The target was mitochondrial ribosome-recycling factor from Rhabditida, or possibly one domain of it.

Target sequence: MCTPLFVGSSRLARYCLQARLPHYCFLASRIHSSVINSKVRRTEKIKKQSSSVLHSALVASEKNALVQGALKEMKEMEAVLCDELVKHFSLQVDLRIYEDLLVKLEKGGESKMSHLGRVSLKSPRMVMINFVDNPSAIKWAKLAIQKSHLNVTPQQEGAVLYIPVPRMTRERREQLAHDAKVKIFSDYKKALNDIYVRFDKSNQSSVKQDEMHQTRQVLLDVKHAMESRGMELIEKKRNELLTEVV

Starting nanobody, numbered sequentially like the target: QVQLVESGGGLVQAGGSLTLSCVASGRTFSFPYMGWFRQAPGKEREFVAAINLNDGSTNYADSVKGRFTISRDDAKNTVYLQMNSLKPEETAVYYCAAKYFSYDYFGREDFQYWGQGTQVTVSS

Structure prediction before any mutation:
Amino acid sequence: MCTPLFVGSSRLARYCLQARLPHYCFLASRIHSSVINSKVRRTEKIKKQSSSVLHSALVASEKNALVQGALKEMKEMEAVLCDELVKHFSLQVDLRIYEDLLVKLEKGGESKMSHLGRVSLKSPRMVMINFVDNPSAIKWAKLAIQKSHLNVTPQQEGAVLYIPVPRMTRERREQLAHDAKVKIFSDYKKALNDIYVRFDKSNQSSVKQDEMHQTRQVLLDVKHAMESRGMELIEKKRNELLTEVV
Amino acid sequence: QVQLVESGGGLVQAGGSLTLSCVASGRTFSFPYMGWFRQAPGKEREFVAAINLNDGSTNYADSVKGRFTISRDDAKNTVYLQMNSLKPEETAVYYCAAKYFSYDYFGREDFQYWGQGTQVTVSS
Repeated sequence: MCTPLFVGSSRLARYCLQARLPHYCFLASRIHSSVINSKVRRTEKIKKQSSSVLHSALVASEKNALVQGALKEMKEMEAVLCDELVKHFSLQVDLRIYEDLLVKLEKGGESKMSHLGRVSLKSPRMVMINFVDNPSAIKWAKLAIQKSHLNVTPQQEGAVLYIPVPRMTRERREQLAHDAKVKIFSDYKKALNDIYVRFDKSNQSSVKQDEMHQTRQVLLDVKHAMESRGMELIEKKRNELLTEVV
Repeated sequence: QVQLVESGGGLVQAGGSLTLSCVASGRTFSFPYMGWFRQAPGKEREFVAAINLNDGSTNYADSVKGRFTISRDDAKNTVYLQMNSLKPEETAVYYCAAKYFSYDYFGREDFQYWGQGTQVTVSS
């Protein structure tokens, strides 16, 4: 789930696929193998308590520049994690791969596929590139796709290319699910810890020792909350990868 | 925040050599990958080379394999690109970049931090 909480003017927020995949990372609070109504009710109660406690802590720290700075950077990192999970850990076809493909034209020029034709999905596993306004580019676009690492075969019908995209194998899905839990989460935790360490170094120059210790504890609490949010995003993605029937 | 500063660009004759440097500052140095991209006039920014800072493994674009070498100096938070046997078509602005995730995808959209670039000009 991509949380849009931090969609400000940050450069990192621009890497989120909100325009194309607006809801794939937007899974506010789902849970593992859910069980009967009693577990659902407990989960909602826990979320209300956690949300209330987090809200109270954030209000109490509203004027603390170090906590607000760290939170901002950690939310940016969460957005990077969301974008990563959408780009490289998704069963869905990513049109950006096709839109950003460089096409070498007849006279040695280069242009992005998106500048030569209109890329869209005809179906979940069928990419369509429409060249009605630029039919002379079709043969060069076809060559670019054939020479790419995409391992797909374009099929031309008139001024349109159709690209069937093979479904991901079970072995590939299992490898992605493993990498998400082992590699991606570890990298994410390291990034959050680096943010914490940097802001705590700035906190260590505080004049008042009681305020320094209180700020450190809030910084740690925020880091751990962001770690938990990241784990939830990753487990959701892993479940999607591991439950796909092909 | 994180700042990446390139240096070492300049004018060199075809067949010559040049070493680029990139110093990372700001954040604690824990990126899994740092690397180099280049952008020639009228072209898109393209991947050149990357080094994994956890295990030292390297990745190169096919066009530079055997001629370019990426290396690091962890004590100085610096990554180097040694470019040998330079060709005129390698004239470009070279950018240092860093990414948070350790998987092996090297598109420009996979890197989160960028330097301002350094000009390399290879004369005929």

All structures and outcomes were computed rather than measured, with each swap judged by how a structure prediction rated the interface.

Round 1 tested S102P in CDR3 of the starting design, the first reference. The serine hydrogen-bonded to target D187 through both backbone and side chain. The variant was predicted to bind more weakly, and it could not be placed reliably on the target. Proline has neither a hydroxyl nor a backbone NH, so it probably could not sustain that bonding.

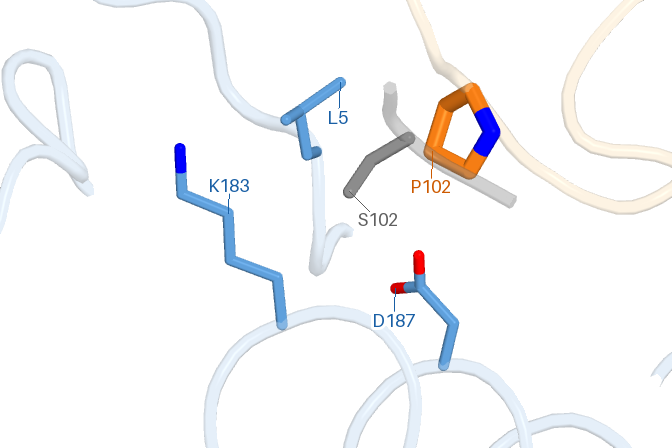
S102P beside target L5, K183 and D187, with the old side chain gray, the new one orange and target residues blue. Dashes in these pictures mark polar contacts in a single prediction; a bond that most other predictions lack is treated as absent in the text.

Round 2 made the CDR2 swap N54I, where the asparagine grazed target K190. Predicted binding was essentially unchanged. The isoleucine only brushed target D187, suggesting a peripheral position, while binder Y103 traded target H88 for D179.

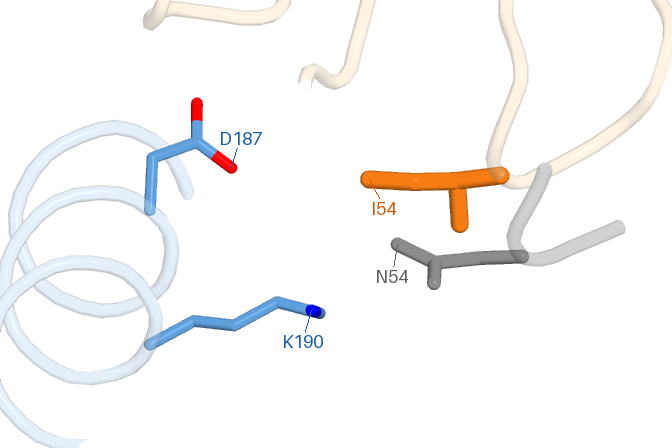
N54I with target D187 and K190.

In round 3, N54Y replaced the same lightly engaged asparagine. This variant was predicted to bind about as tightly as the reference. The tyrosine hydrogen-bonded to target K190, but a bond at the rim, in competition with water, may be worth little.

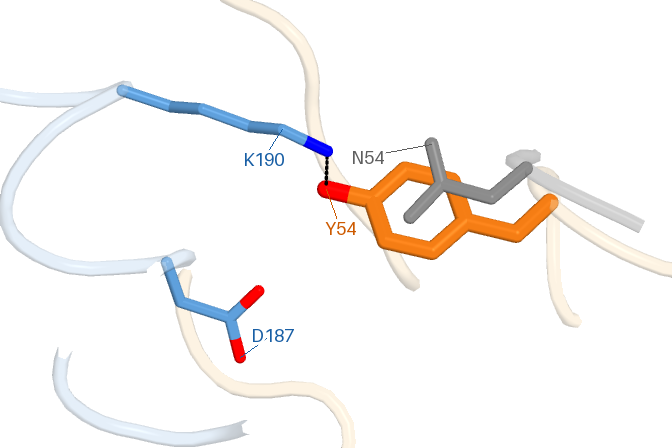
N54Y with target D187 and K190.

Round 4 introduced Y100V in CDR3, where the tyrosine lay against target M77 and A191. The variant was predicted to bind more tightly and became the reference. Valine kept M77 and gave up A191, and binder E46 came near the like-charged target E110. These contacts do not explain the gain, although a compact hydrophobic residue may fit this helical surface more easily.

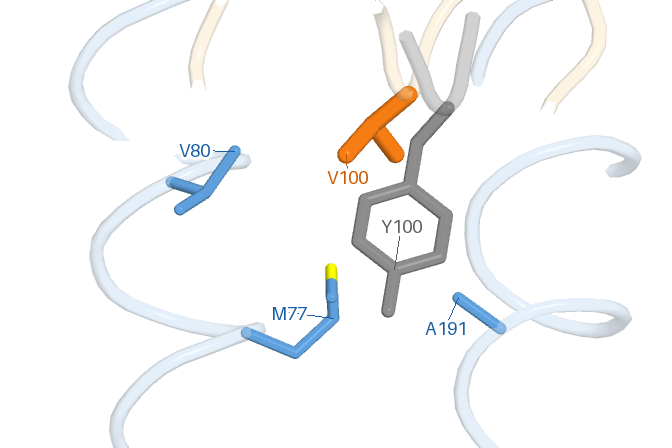
Y100V with target M77, V80 and A191.

Round 5 tested Y105I, at a CDR3 tyrosine that only skimmed target R172 in the new reference. Weaker binding was predicted. The isoleucine found no stable partner, the nanobody moved, and binder F101 and E44 lost touch with target L81 and L102, respectively. The tyrosine may have supported the loop's shape more than its light contact suggested.

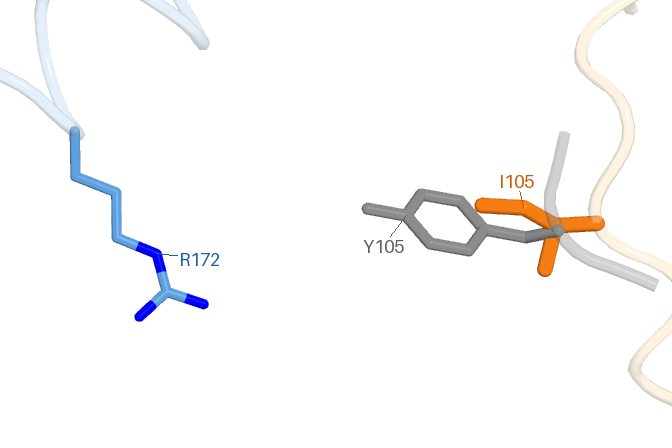
Y105I with target R172.

In round 6, D110L replaced a CDR3 aspartate that hydrogen-bonded to target H88. The variant was predicted to bind far more weakly. Leucine hardly reached H88, and the nanobody settled differently, separating framework E44 from target L102 and K112. A nonpolar side chain cannot make the lost bond, which probably helped orient the binder.

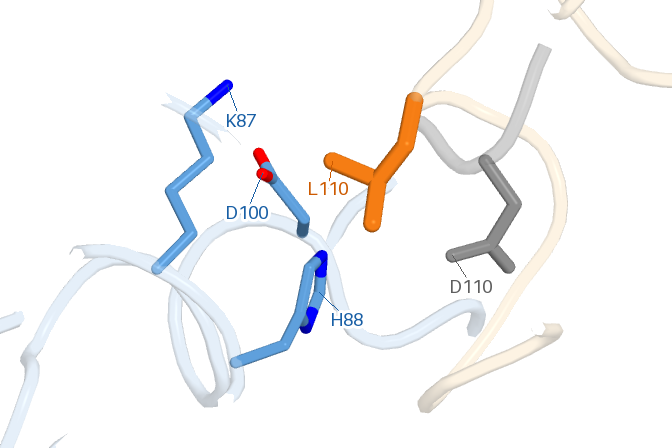
D110L with target K87, H88 and D100.

Round 7 made the neighboring swap E109S, where the glutamate bonded to target K87 through its backbone alone. Tighter binding was predicted, and Y100V/E109S became the reference. Serine kept the backbone bond and added one from its side chain to K87. The short hydroxyl was apparently better placed for this lysine than the long carboxylate, and shedding a negative charge near target D100 may also have helped.

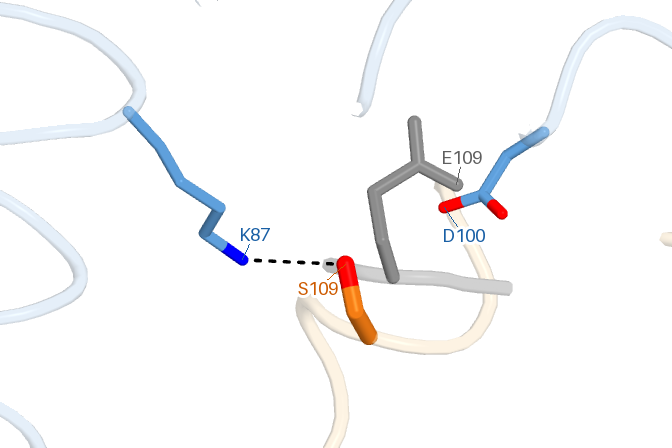
E109S with target K87 and D100.

Round 8 tested S102V at the serine whose backbone and hydroxyl bonded to target D187. The design was predicted to bind much more weakly. The backbone bond survived, but valine set a nonpolar group against the carboxylate, and binder Y103 lost its contacts with target R172 and L176. Together with the proline result, this suggested that the hydroxyl itself mattered.

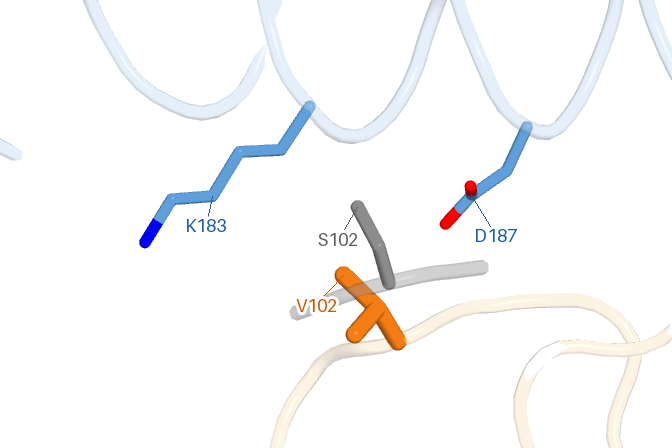
S102V with target K183 and D187.

Round 9 placed G26Y in CDR1, where the glycine made only glancing contact with target R198. The swap left predicted binding about the same. The ring rested against R198, but this added contact at the interface edge seemed to contribute little.

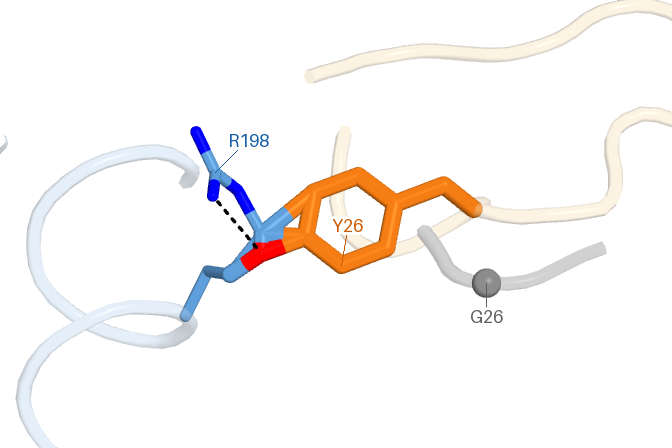
G26Y with target R198.

Round 10 tested D110S. In the current reference, the aspartate formed a salt bridge with target K87 and a hydrogen bond with H88, while lying near the like-charged E84. The variant was predicted to bind more weakly. Serine scarcely touched H88, and the nanobody repositioned. Binder F29 gained contacts with target M77, A191 and I195, but binder E44, F101 and Y103 parted from target K112, Y188 and F89, respectively. The carboxylate's attractions apparently outweighed any repulsion from E84.

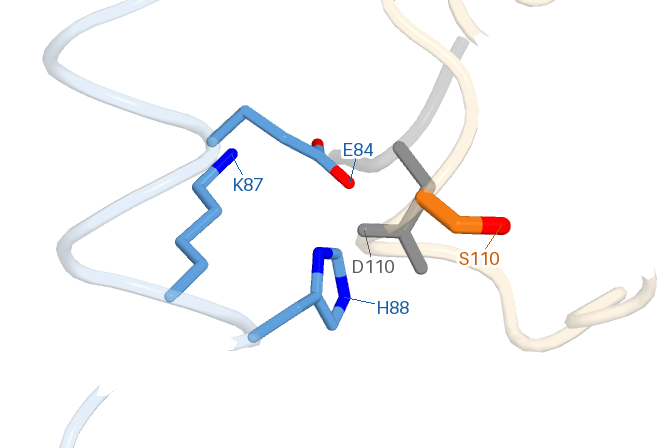
D110S with target E84, K87 and H88.

In round 11, F101L replaced a CDR3 phenylalanine nestled among target V80, L81, E84, I184, D187 and Y188. The prediction was for weaker binding. Leucine retained the other contacts but no longer reached L81 or Y188, so it probably underfilled this largely hydrophobic pocket between helices.

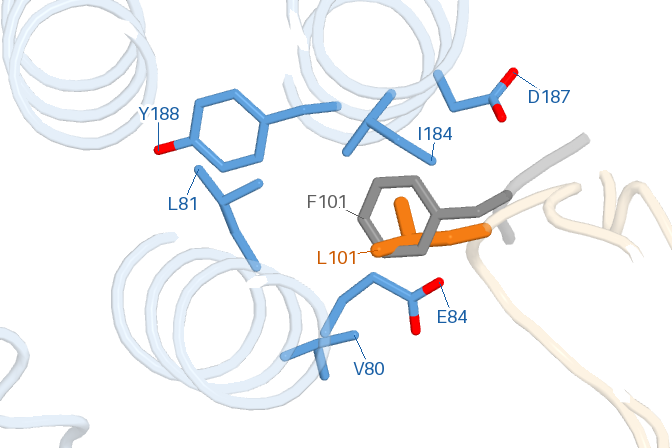
F101L with target V80, L81, E84, I184, D187 and Y188.

Round 12 made the CDR3 swap Y103T. The tyrosine leaned against target F89, L176 and D179 and hydrogen-bonded to R172 and D179. The variant was predicted to bind more tightly, making Y100V/Y103T/E109S the reference. In an adjusted binding position, threonine kept only F89 of those partners and formed a hydrogen bond to target E84. The smaller residue may have let the loop seat better while supplying a donor to that acid.

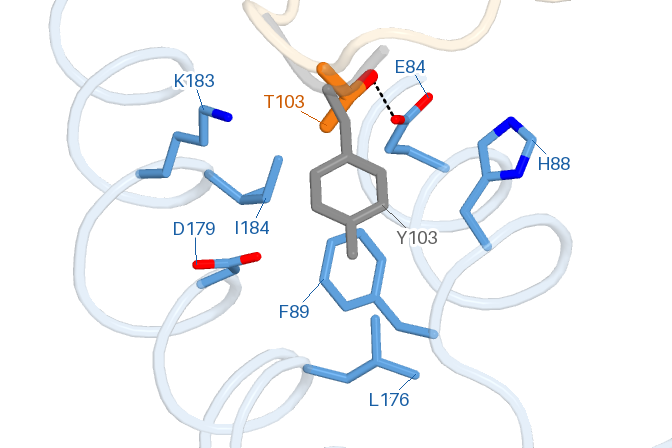
Y103T with target E84, H88, F89, L176, D179, K183 and I184.

Round 13 tested S109W, at the serine that held target K87 through backbone and side chain. No appreciable change in binding was predicted, and the serine stayed. Tryptophan preserved the backbone bond and lay against target K87 and D100, while a change in placement brought binder V100 against target V80. The new packing may have offset the lost hydroxyl bond.

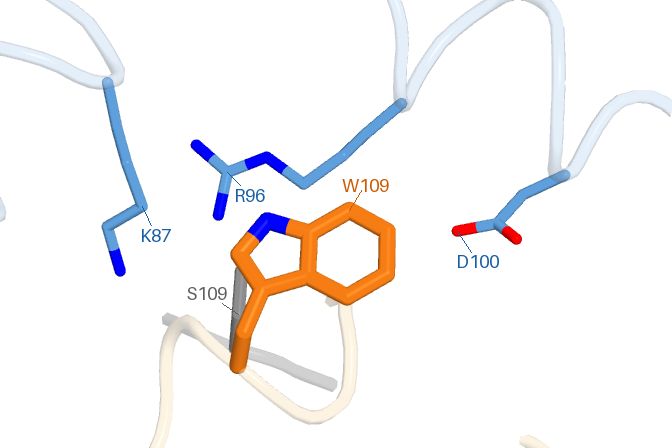
S109W with target K87, R96 and D100.

Round 14 introduced T28A in CDR1, where the threonine lightly touched target D194 and R198. Predicted binding stayed level with the reference. Alanine made no lasting contact, and as the nanobody moved, target D194 exchanged packing with binder F29 for a hydrogen bond with binder S30. The threonine therefore appeared dispensable.

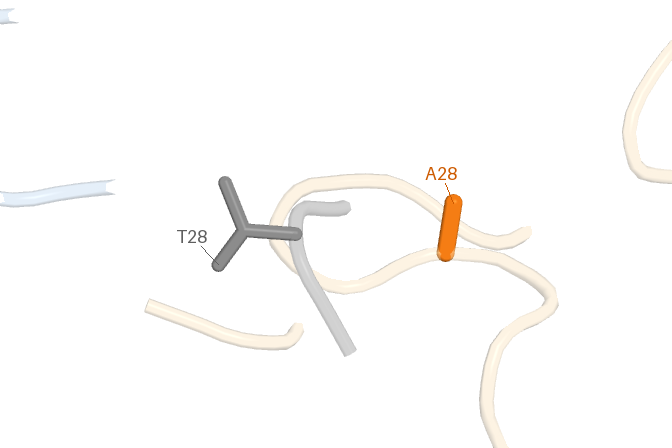
T28A with the old binder superimposed on the new pose, where no target residue is near enough to be drawn.

Round 15 applied D110S to the reference that now carried T103. The aspartate still paired with target K87 and H88 and lay close to E84. Once again, the variant was predicted to bind more weakly. Serine only grazed H88, the nanobody was displaced, and binder F101 lost target Y188. The hydrogen bonds from binder T103 to target E84 and from binder S109 to target K87 also disappeared, suggesting that D110 held the surrounding polar network in register.

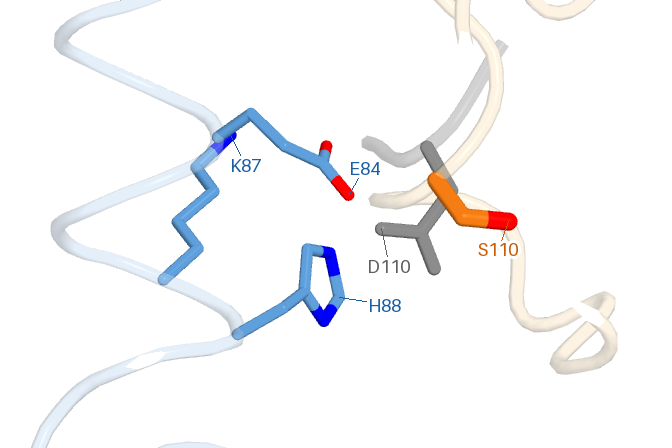
D110S with target E84, K87 and H88.

The best design overall was Y100V/Y103T/E109S. It had a confidently modelled interface and was predicted to bind far more tightly than the starting nanobody.

Final sequence: QVQLVESGGGLVQAGGSLTLSCVASGRTFSFPYMGWFRQAPGKEREFVAAINLNDGSTNYADSVKGRFTISRDDAKNTVYLQMNSLKPEETAVYYCAAKVFSTDYFGRSDFQYWGQGTQVTVSS

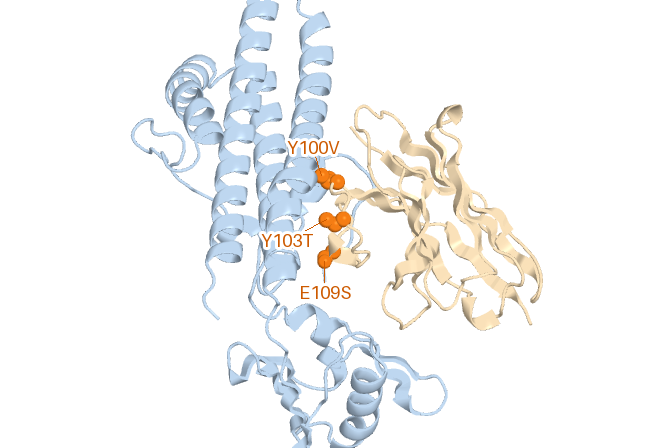
The whole final complex, with the target pale blue, the binder pale orange and the side chains that differ from the start shown as orange spheres.

The predictions favored a binder whose CDR3 combined a hydrophobic anchor with well-placed polar groups. The anchor was F101, whose aromatic ring filled the target pocket lined by V80, L81, I184 and Y188. Around it, they favored serine at binder position 102 to bond with target D187, and aspartate at 110 to engage target K87 and H88. Tyrosine was preferred to isoleucine at 105, where in the final model it lay against target H88 and hydrogen-bonded to R172.

On either side of the anchor, smaller residues were favored over tyrosine: valine at 100 against target M77, and threonine at 103 beside target E84 and F89. At 109, serine was preferred to glutamate and tryptophan did about as well as serine, with all three keeping the backbone bond to target K87.

The predictions argued against shrinking F101, making position 102 nonpolar or removing the carboxylate at 110. The swaps tried at rim positions 26, 28 and 54 made little difference to predicted binding, even when they added a contact.